The target was an AFG1/ZapE family ATPase from Nocardia.

Target sequence: MGARSLRAIATDGGRLVIDFFALCGVPTSAADYVALAQRFQRWEIRDVPPLSEVPPDWAMRFVNVVDVLYDADRELSLVASSALGELLRGVPGVPDISRLASRLCELSQSSPEITR

Starting minibinder: SPSLKDLYNELGSEGFTLTMTRRRLTLRFEGVRESSFERLLELLDEFSRNYTVTVRDEDGREASRSDYLKAFRNDPFEIEFEKKPQ

Here is the predicted structure of the unmutated complex.
Amino acid sequence: MGARSLRAIATDGGRLVIDFFALCGVPTSAADYVALAQRFQRWEIRDVPPLSEVPPDWAMRFVNVVDVLYDADRELSLVASSALGELLRGVPGVPDISRLASRLCELSQSSPEITR
Amino acid sequence: SPSLKDLYNELGSEGFTLTMTRRRLTLRFEGVRESSFERLLELLDEFSRNYTVTVRDEDGREASRSDYLKAFRNDPFEIEFEKKPQ
């Protein structure tokens, strides 16, 4: 079913395709993402910019989306036009995005002490 | 131990798709500028100790380890990491 309050690119069969701006550049809450995660099991977020280049509240919403989708065990695809390292670079005032990637696959950034 | 940071340092792509669930991470690369891939192969061997590593070529077919270099040279390609059972 479609995201009636969001401007999605596509919705079909439990799949949501949406631009980063349309999802995180609008006033939404973690509860909104929880509700959406119940409806959509496969997410694709397009045009993801380096998070250091967006307002901090947009970056925080993105962190919230990833946390919600991880907790709900949903499939998340991120499509970015910048290098992967730019996406993973920390943002002042926002939790380190690299921790999110490590959480999902338990891949260490630089330390064997990171645990599950 | 290997990390996502090590991977992105070895791949100078202009874009990527990252797909993840609780158990799996897939990176799809396009426009990779790296020419040797020797360090990438070493990293993937290190990852394979704790993860099932799958490389898929431009046709979506799983490449054997001996064909990794061919897959990397033919955009796009995917590298998938799945956490092994304990």

All structures and effects below were computed, not measured, with each effect derived by comparing predicted interfaces.

## Mutant 1

N9Y, G15A, R22K and K83R, when placed in the starting sequence, favorably shifted predicted binding. Where N9 had made no lasting contact, Y9 lay against target G85 and hydrogen-bonded to the L88 backbone. K22 gave up the arginine's bonds to the target Y70 and D71 backbones but bonded to S108. R83 traded a salt bridge with target E106 for contacts with L107 and Q109, while A15 stayed peripheral. The binder also shifted, and its R23 formed a salt bridge with target D73. No mutation could be credited alone, and all four were carried forward as the parent sequence.

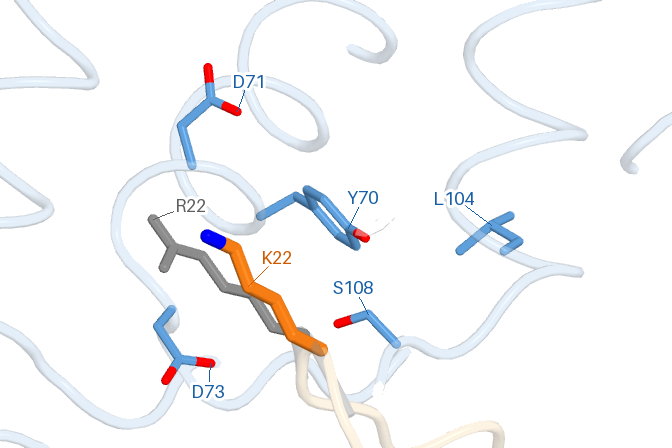
R22K beside target Y70, D71, D73 and S108, with the old side chain gray, the new one orange and target residues blue. Dashes in these pictures mark polar contacts in a single prediction; the text goes by what most predictions agree on, which may be fewer bonds.

## Mutant 2

With E14K and M20S, predicted binding stayed about where it was. E14 had only grazed the target. S20 kept the backbone pairing with target L76 and replaced methionine's packing against L104 with a hydrogen bond to that residue's backbone, perhaps an even trade. The parent sequence was retained.

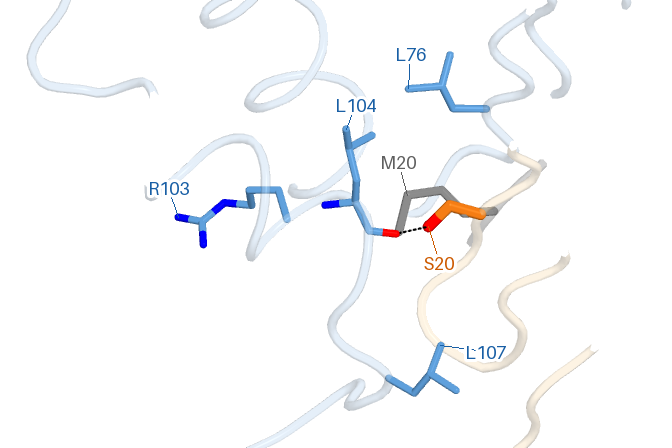
M20S with target L76, R103, L104 and L107.

## Mutant 3

Y9H, L18N and T19R within the binding region strongly disfavored predicted binding. The mutant could not be placed reliably on the target. In the parent sequence, L18 had paired with and leaned on target L78, T19 had hydrogen-bonded to S77, and Y9 had reached the L88 backbone. A polar asparagine may have suited the hydrophobic face of the binder's first strand poorly, but its effect was not isolated.

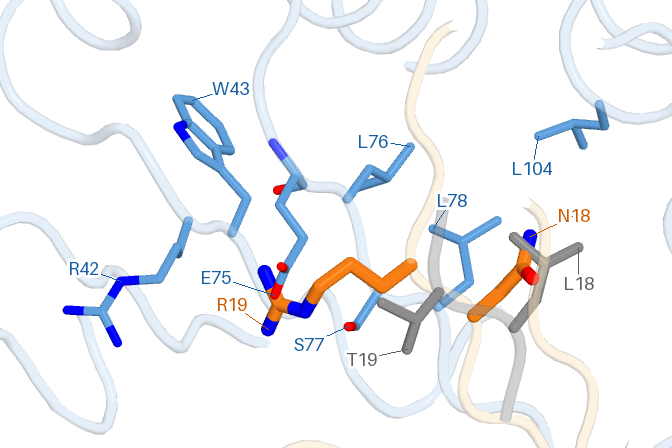
L18N and T19R, laid onto the parent sequence's pose, near target E75, L76, S77 and L78.

## Mutant 4

Predicted affinity after E14K, T17I, M20A and R23N was greatly reduced. No trustworthy pose emerged, leaving only the old contacts as a guide. Alanine could offer target L104 neither methionine's bulk nor serine's hydroxyl, and asparagine could not keep the salt bridge to target D73. Either loss may have mattered, as may replacing T17, which had rested on target V79.

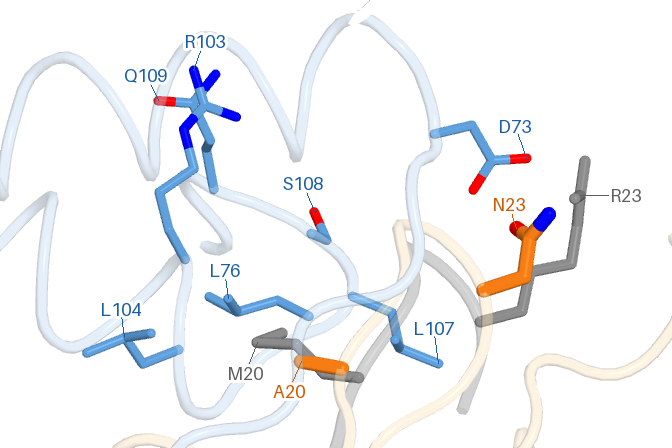
M20A and R23N with target D73, L76, L104 and L107.

## Mutant 5

Following L18F, K84A and P85R, the complex was predicted to be much less stable. F18 kept its backbone bond to target L78 and additionally reached L84 and L104, but binder F16 lost its packing against target A80. Binder K84 and P85 had only brushed target Q109. The larger ring may have crowded the paired strands despite its added contacts.

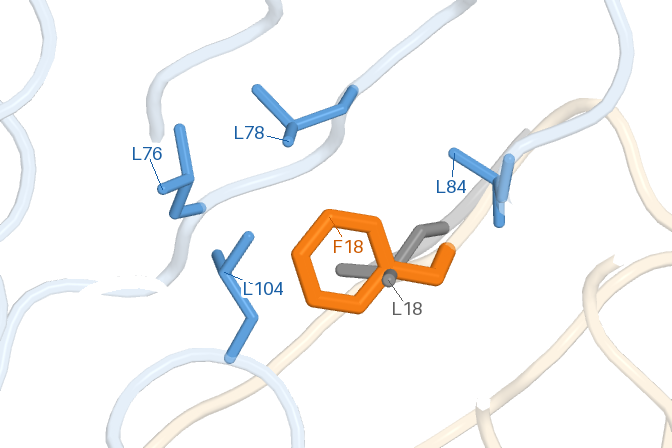
L18F among target L76, L78, L84 and L104.

## Mutant 6

Carrying Y8S, R23D, L25V and Q86H, the binder was severely impaired in predicted binding relative to the parent sequence. Y8 had spread across target L84, L88, L104 and C105, of which serine reached only L84. D23 lost the salt bridge to target D73, H86 let go of target Q109, and V25 still met target L107. Lost hydrophobic cover and the charge reversal were both plausible causes.

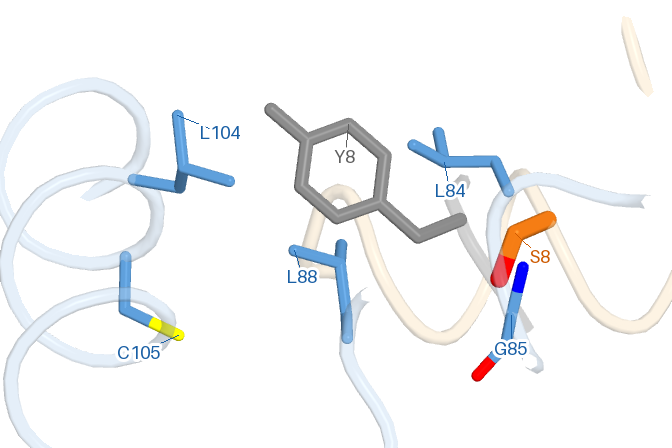
Y8S with target L84, G85, L88, L104 and C105.

## Mutant 7

Placed in the parent sequence, T17I, R23D and N50D shifted modelled binding very unfavorably. T17 had rested on target V79, whereas I17 sat among L78, L84 and L104 in an altered pose, and binder F16 lost its backbone bond to target A80. The new hydrophobic side chain may have pulled the strand out of register. D23 again lacked the salt bridge, and position 50 stayed clear of the target.

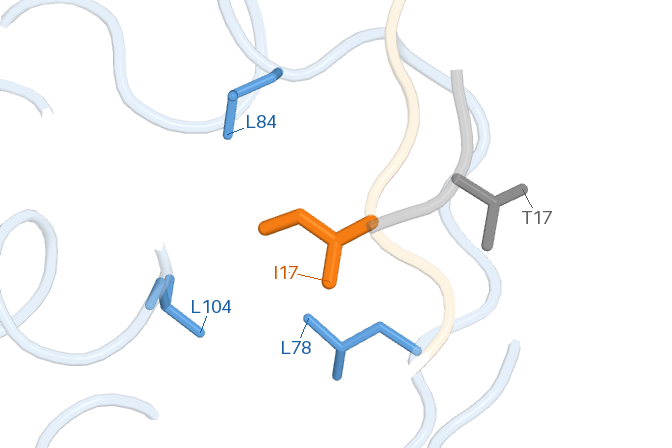
T17I with target L78, L84 and L104, the old binder laid onto the new pose.

## Mutant 8

With Y8F, M20S and L27V, predicted binding went up. F8 lost tyrosine's hydrogen bond to the target L104 backbone but kept its hydrophobic partners and added L87. S20 now bonded to that same backbone, and V27, like the leucine before it, only skimmed target L84. Binder K5 also gained contact with target A101 and S102. Serine may have taken over the polar role while phenylalanine suited the nonpolar patch, although neither was tested alone. This mutant became the parent sequence.

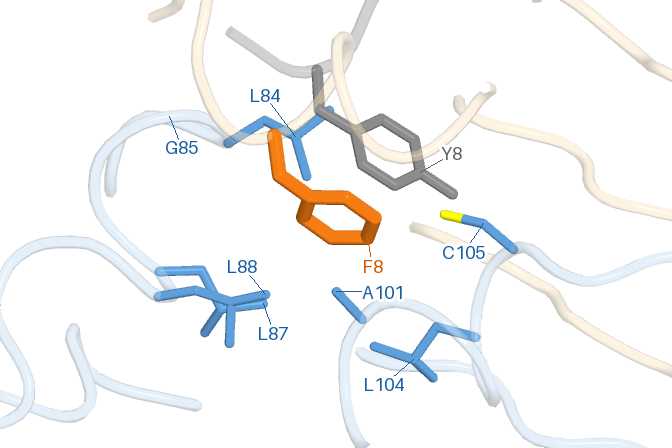
Y8F among target L84, L87, L88, L104 and C105.

## Mutant 9

E38P and L43K, within the binder's second helix, favored predicted binding. Neither position held a steady contact with the target before or after, and some contacts elsewhere disappeared, including the bond from binder S13 to the target L84 backbone. The contacts did not explain the gain, which might have come through the binder's own fold. Both mutations joined the parent sequence.

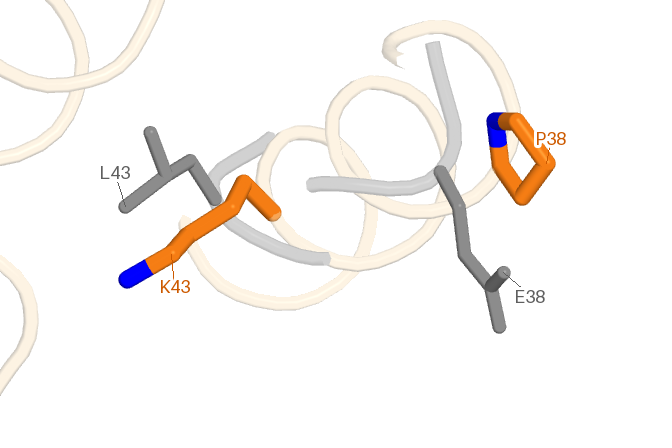
E38P and L43K, with no target residue near enough to be drawn.

## Mutant 10

After F8Y, E14W and R83Q, computed affinity was sharply reduced. Y8 still met target L84 and C105 and hydrogen-bonded to the L88 backbone. However, W14 lost the backbone bond to target S82, Q83 lost target Q109, and binder F16 no longer rested on target A80 or L84. Tyrosine had been accommodated in earlier parent sequences, so the rearrangement around position 14 or the shorter side chain at 83 may have contributed.

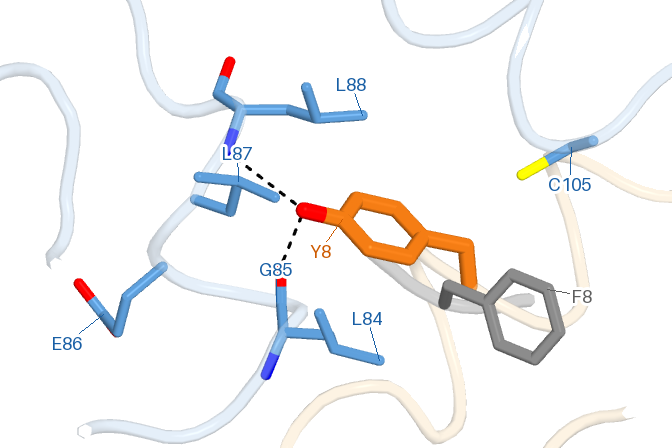
F8Y with target L84, G85, L88 and C105.

## Mutant 11

Following F8K and A15G, the modelled complex was far less stable. K8 still touched target L84 but lost C105 and the backbone bond to G85. Position 15 remained marginal, yet binder S13 and E14 lost their backbone bonds to target A83 and S82. A charge on the hydrophobic patch, a more flexible strand, or both could have been responsible.

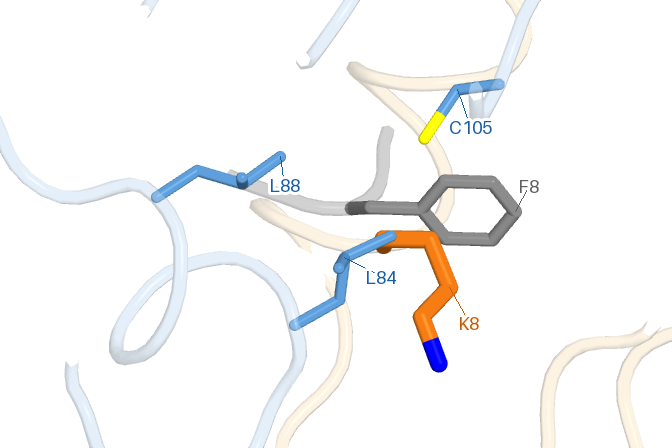
F8K with target L84, L88 and C105.

## Mutant 12

Carrying T19D, R24S and Q86E, the binder was expected to bind much more weakly than the parent sequence. D19 kept the hydrogen bond to target S77 but no longer lay against E75, whose like charge may have repelled it. E86 lost target Q109, while position 24 only grazed target L107 in either form. Every mutation made the binder more negative, and their effects could not be separated.

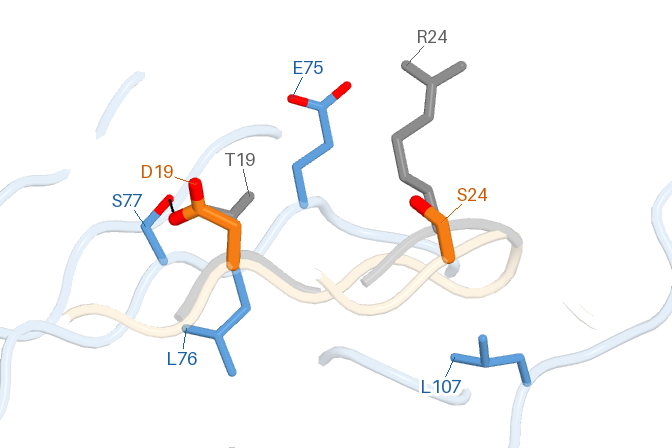
T19D and R24S with target E75, L76, S77 and L107.

## Mutant 13

K5A, E14W, R83N and Q86E, when introduced into the parent sequence, unfavorably shifted predicted binding. A5 touched target C105 but gave up lysine's salt bridge to E106 and hydrogen bond to S102. W14 again lost the backbone bond to target S82. Neither N83 nor E86 held target Q109, although N83 bonded to the S108 backbone. New backbone bonds from binder G12 and A15 to target L84 apparently did not make up for these losses.

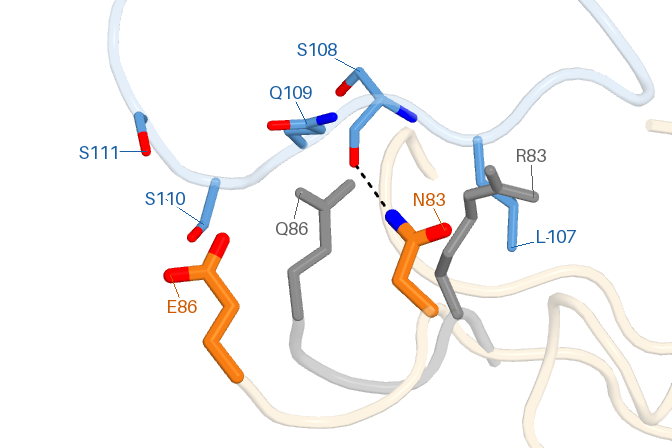
R83N and Q86E with target L107, S108, Q109, S110 and S111.

## Mutant 14

With F16Y, S20V and R23Y, computed binding went down steeply. Y16 kept most of phenylalanine's contacts but lost target L87. V20 rested against target L104 with no hydroxyl to bond to its backbone, and Y23 picked up target S108. Backbone bonds from binder F8, S13 and E14 also vanished. Adding a hydroxyl in the nonpolar site around position 16 may have been costly, as may a branched side chain at 20.

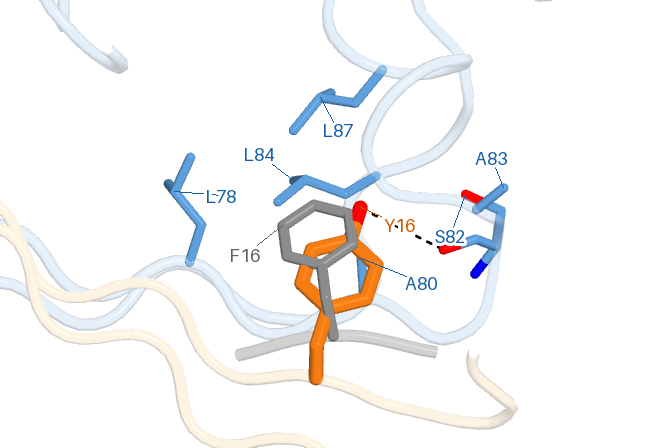
F16Y among target A80, S82, A83, L84 and L87.

## Mutant 15

L4F, V27A and P85Q together strongly disfavored modelled binding. F4 reached target L107 as well as C105, but A27 no longer touched target L84, and binder F8 lost both L84 and its backbone bond to G85. Binder position 85 stayed out of contact. Enlarging one hydrophobic side chain while shrinking another may have distorted the surface that fitted around target L84.

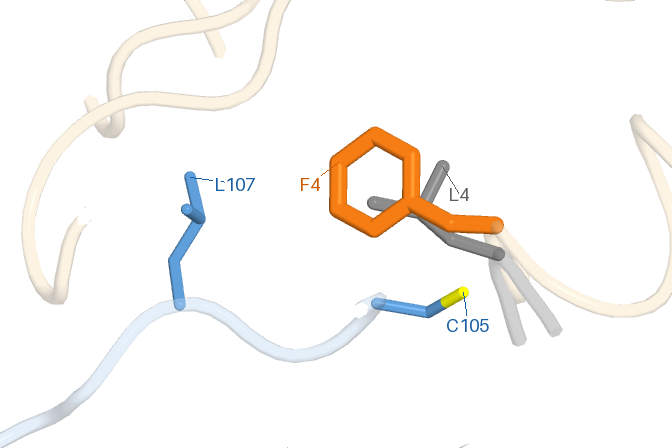
L4F with target C105 and L107.

## Mutant 16

Expected affinity after L4V, F8I and R24H was much reduced. V4 nearly lost touch with target C105, and I8 met L84 and L88 but lost C105 and the backbone bond to G85. H24 remained at the fringe of target L107. The smaller, beta-branched side chains probably covered C105 poorly, and such residues also tend to be less favorable in a helix.

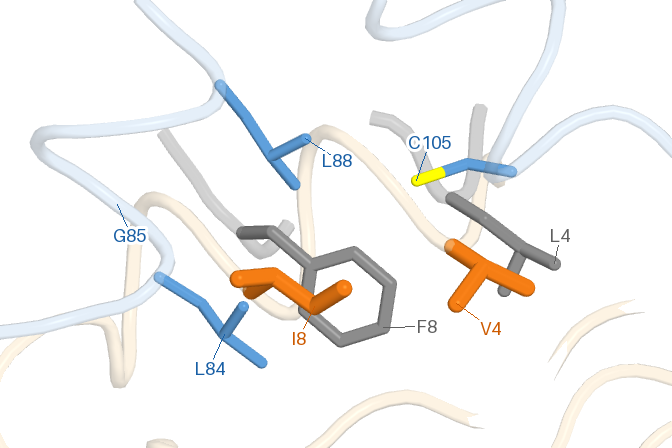
F8I and L4V with target L84, G85, L88 and C105.

## Mutant 17

Following Y9E, K22I and L25I, the complex was computed to be far less stable. No dependable pose was found, so the new contacts were unknown. Previously, Y9 had covered target L88, L25 had met C105, and K22 had lain along Y70 and D73 while bonding to the Y70 and S108 backbones. A charge beside L88 or the loss of lysine's long, polar-tipped side chain could each have hurt.

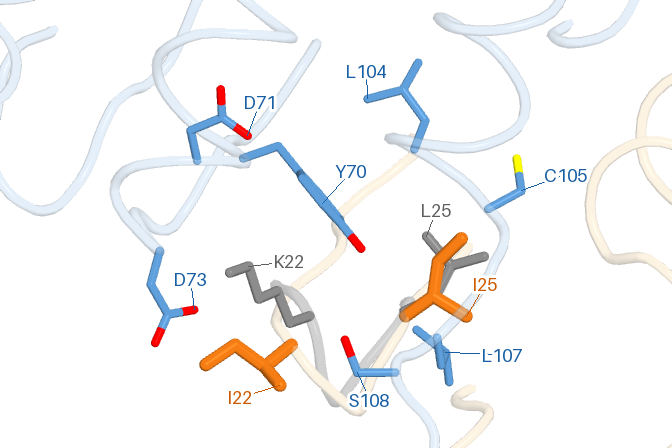
K22I and L25I, laid onto the parent sequence's pose, near target Y70, D73, C105 and S108.

## Mutant 18

Carrying L11Y, G12F, R23S and R83E, the binder was greatly impaired in predicted binding compared with the parent sequence. The direct contacts explained little: E83 kept arginine's contacts with target L107 and Q109, F12 settled against target A83, and positions 11 and 23 had little to lose. Binder F8 and K22 did lose their bonds to the target G85 and Y70 backbones. Replacing the loop glycine may have strained the binder, and the lost positive charge may also have mattered.

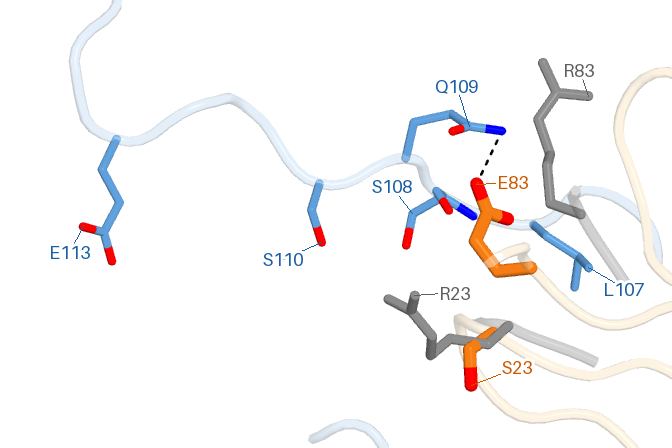
R83E and R23S with target L107, S108, Q109 and E113.

## The resulting design

The best design was mutant 9, which was predicted to bind far better than the start. It carried Y8F, N9Y, G15A, M20S, R22K, L27V, E38P, L43K and K83R.

Final sequence: SPSLKDLFYELGSEAFTLTSTKRRLTVRFEGVRESSFPRLLEKLDEFSRNYTVTVRDEDGREASRSDYLKAFRNDPFEIEFERKPQ

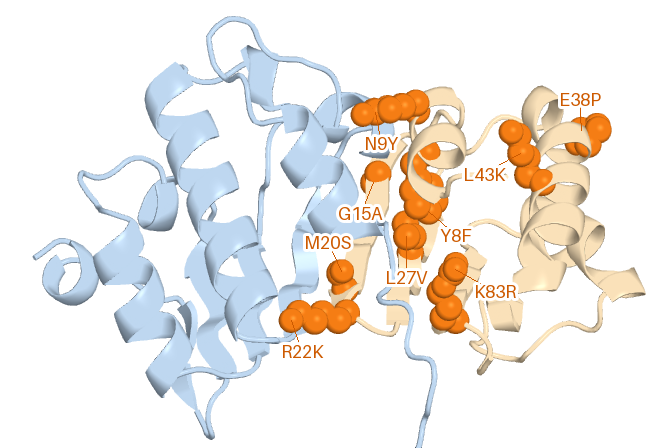
The whole final complex, with the target pale blue, the binder pale orange and side chains that differ from the start as orange spheres.

Because mutations always came in groups, preferences at single positions remained inferences. The predictions favored a binder strand paired with the target's, with F16, L18 and S20 bonded backbone to backbone to target A80, L78 and L76. They favored phenylalanine at 16, leucine at 18, serine or methionine at 20, and threonine at 17 and 19. On the binder's first helix, they favored L4 and an aromatic ring at 8, phenylalanine in the best design, over target L84 and C105, with Y9 against L88. Around this hydrophobic center, they favored long basic side chains: K5 by target E106, K22 by Y70 and D73, and R83 by L107 and Q109.

The predictions disfavored mutants with a small, beta-branched or charged residue at binder position 8, a polar or larger one at 18, isoleucine at 17, or an acid at 19 facing target E75. The same held for mutants that replaced R23 or put bulky rings at 11, 12 or 14. Overall, they favored keeping the strand in register and the hydrophobic patch snugly covered over simply adding contacts.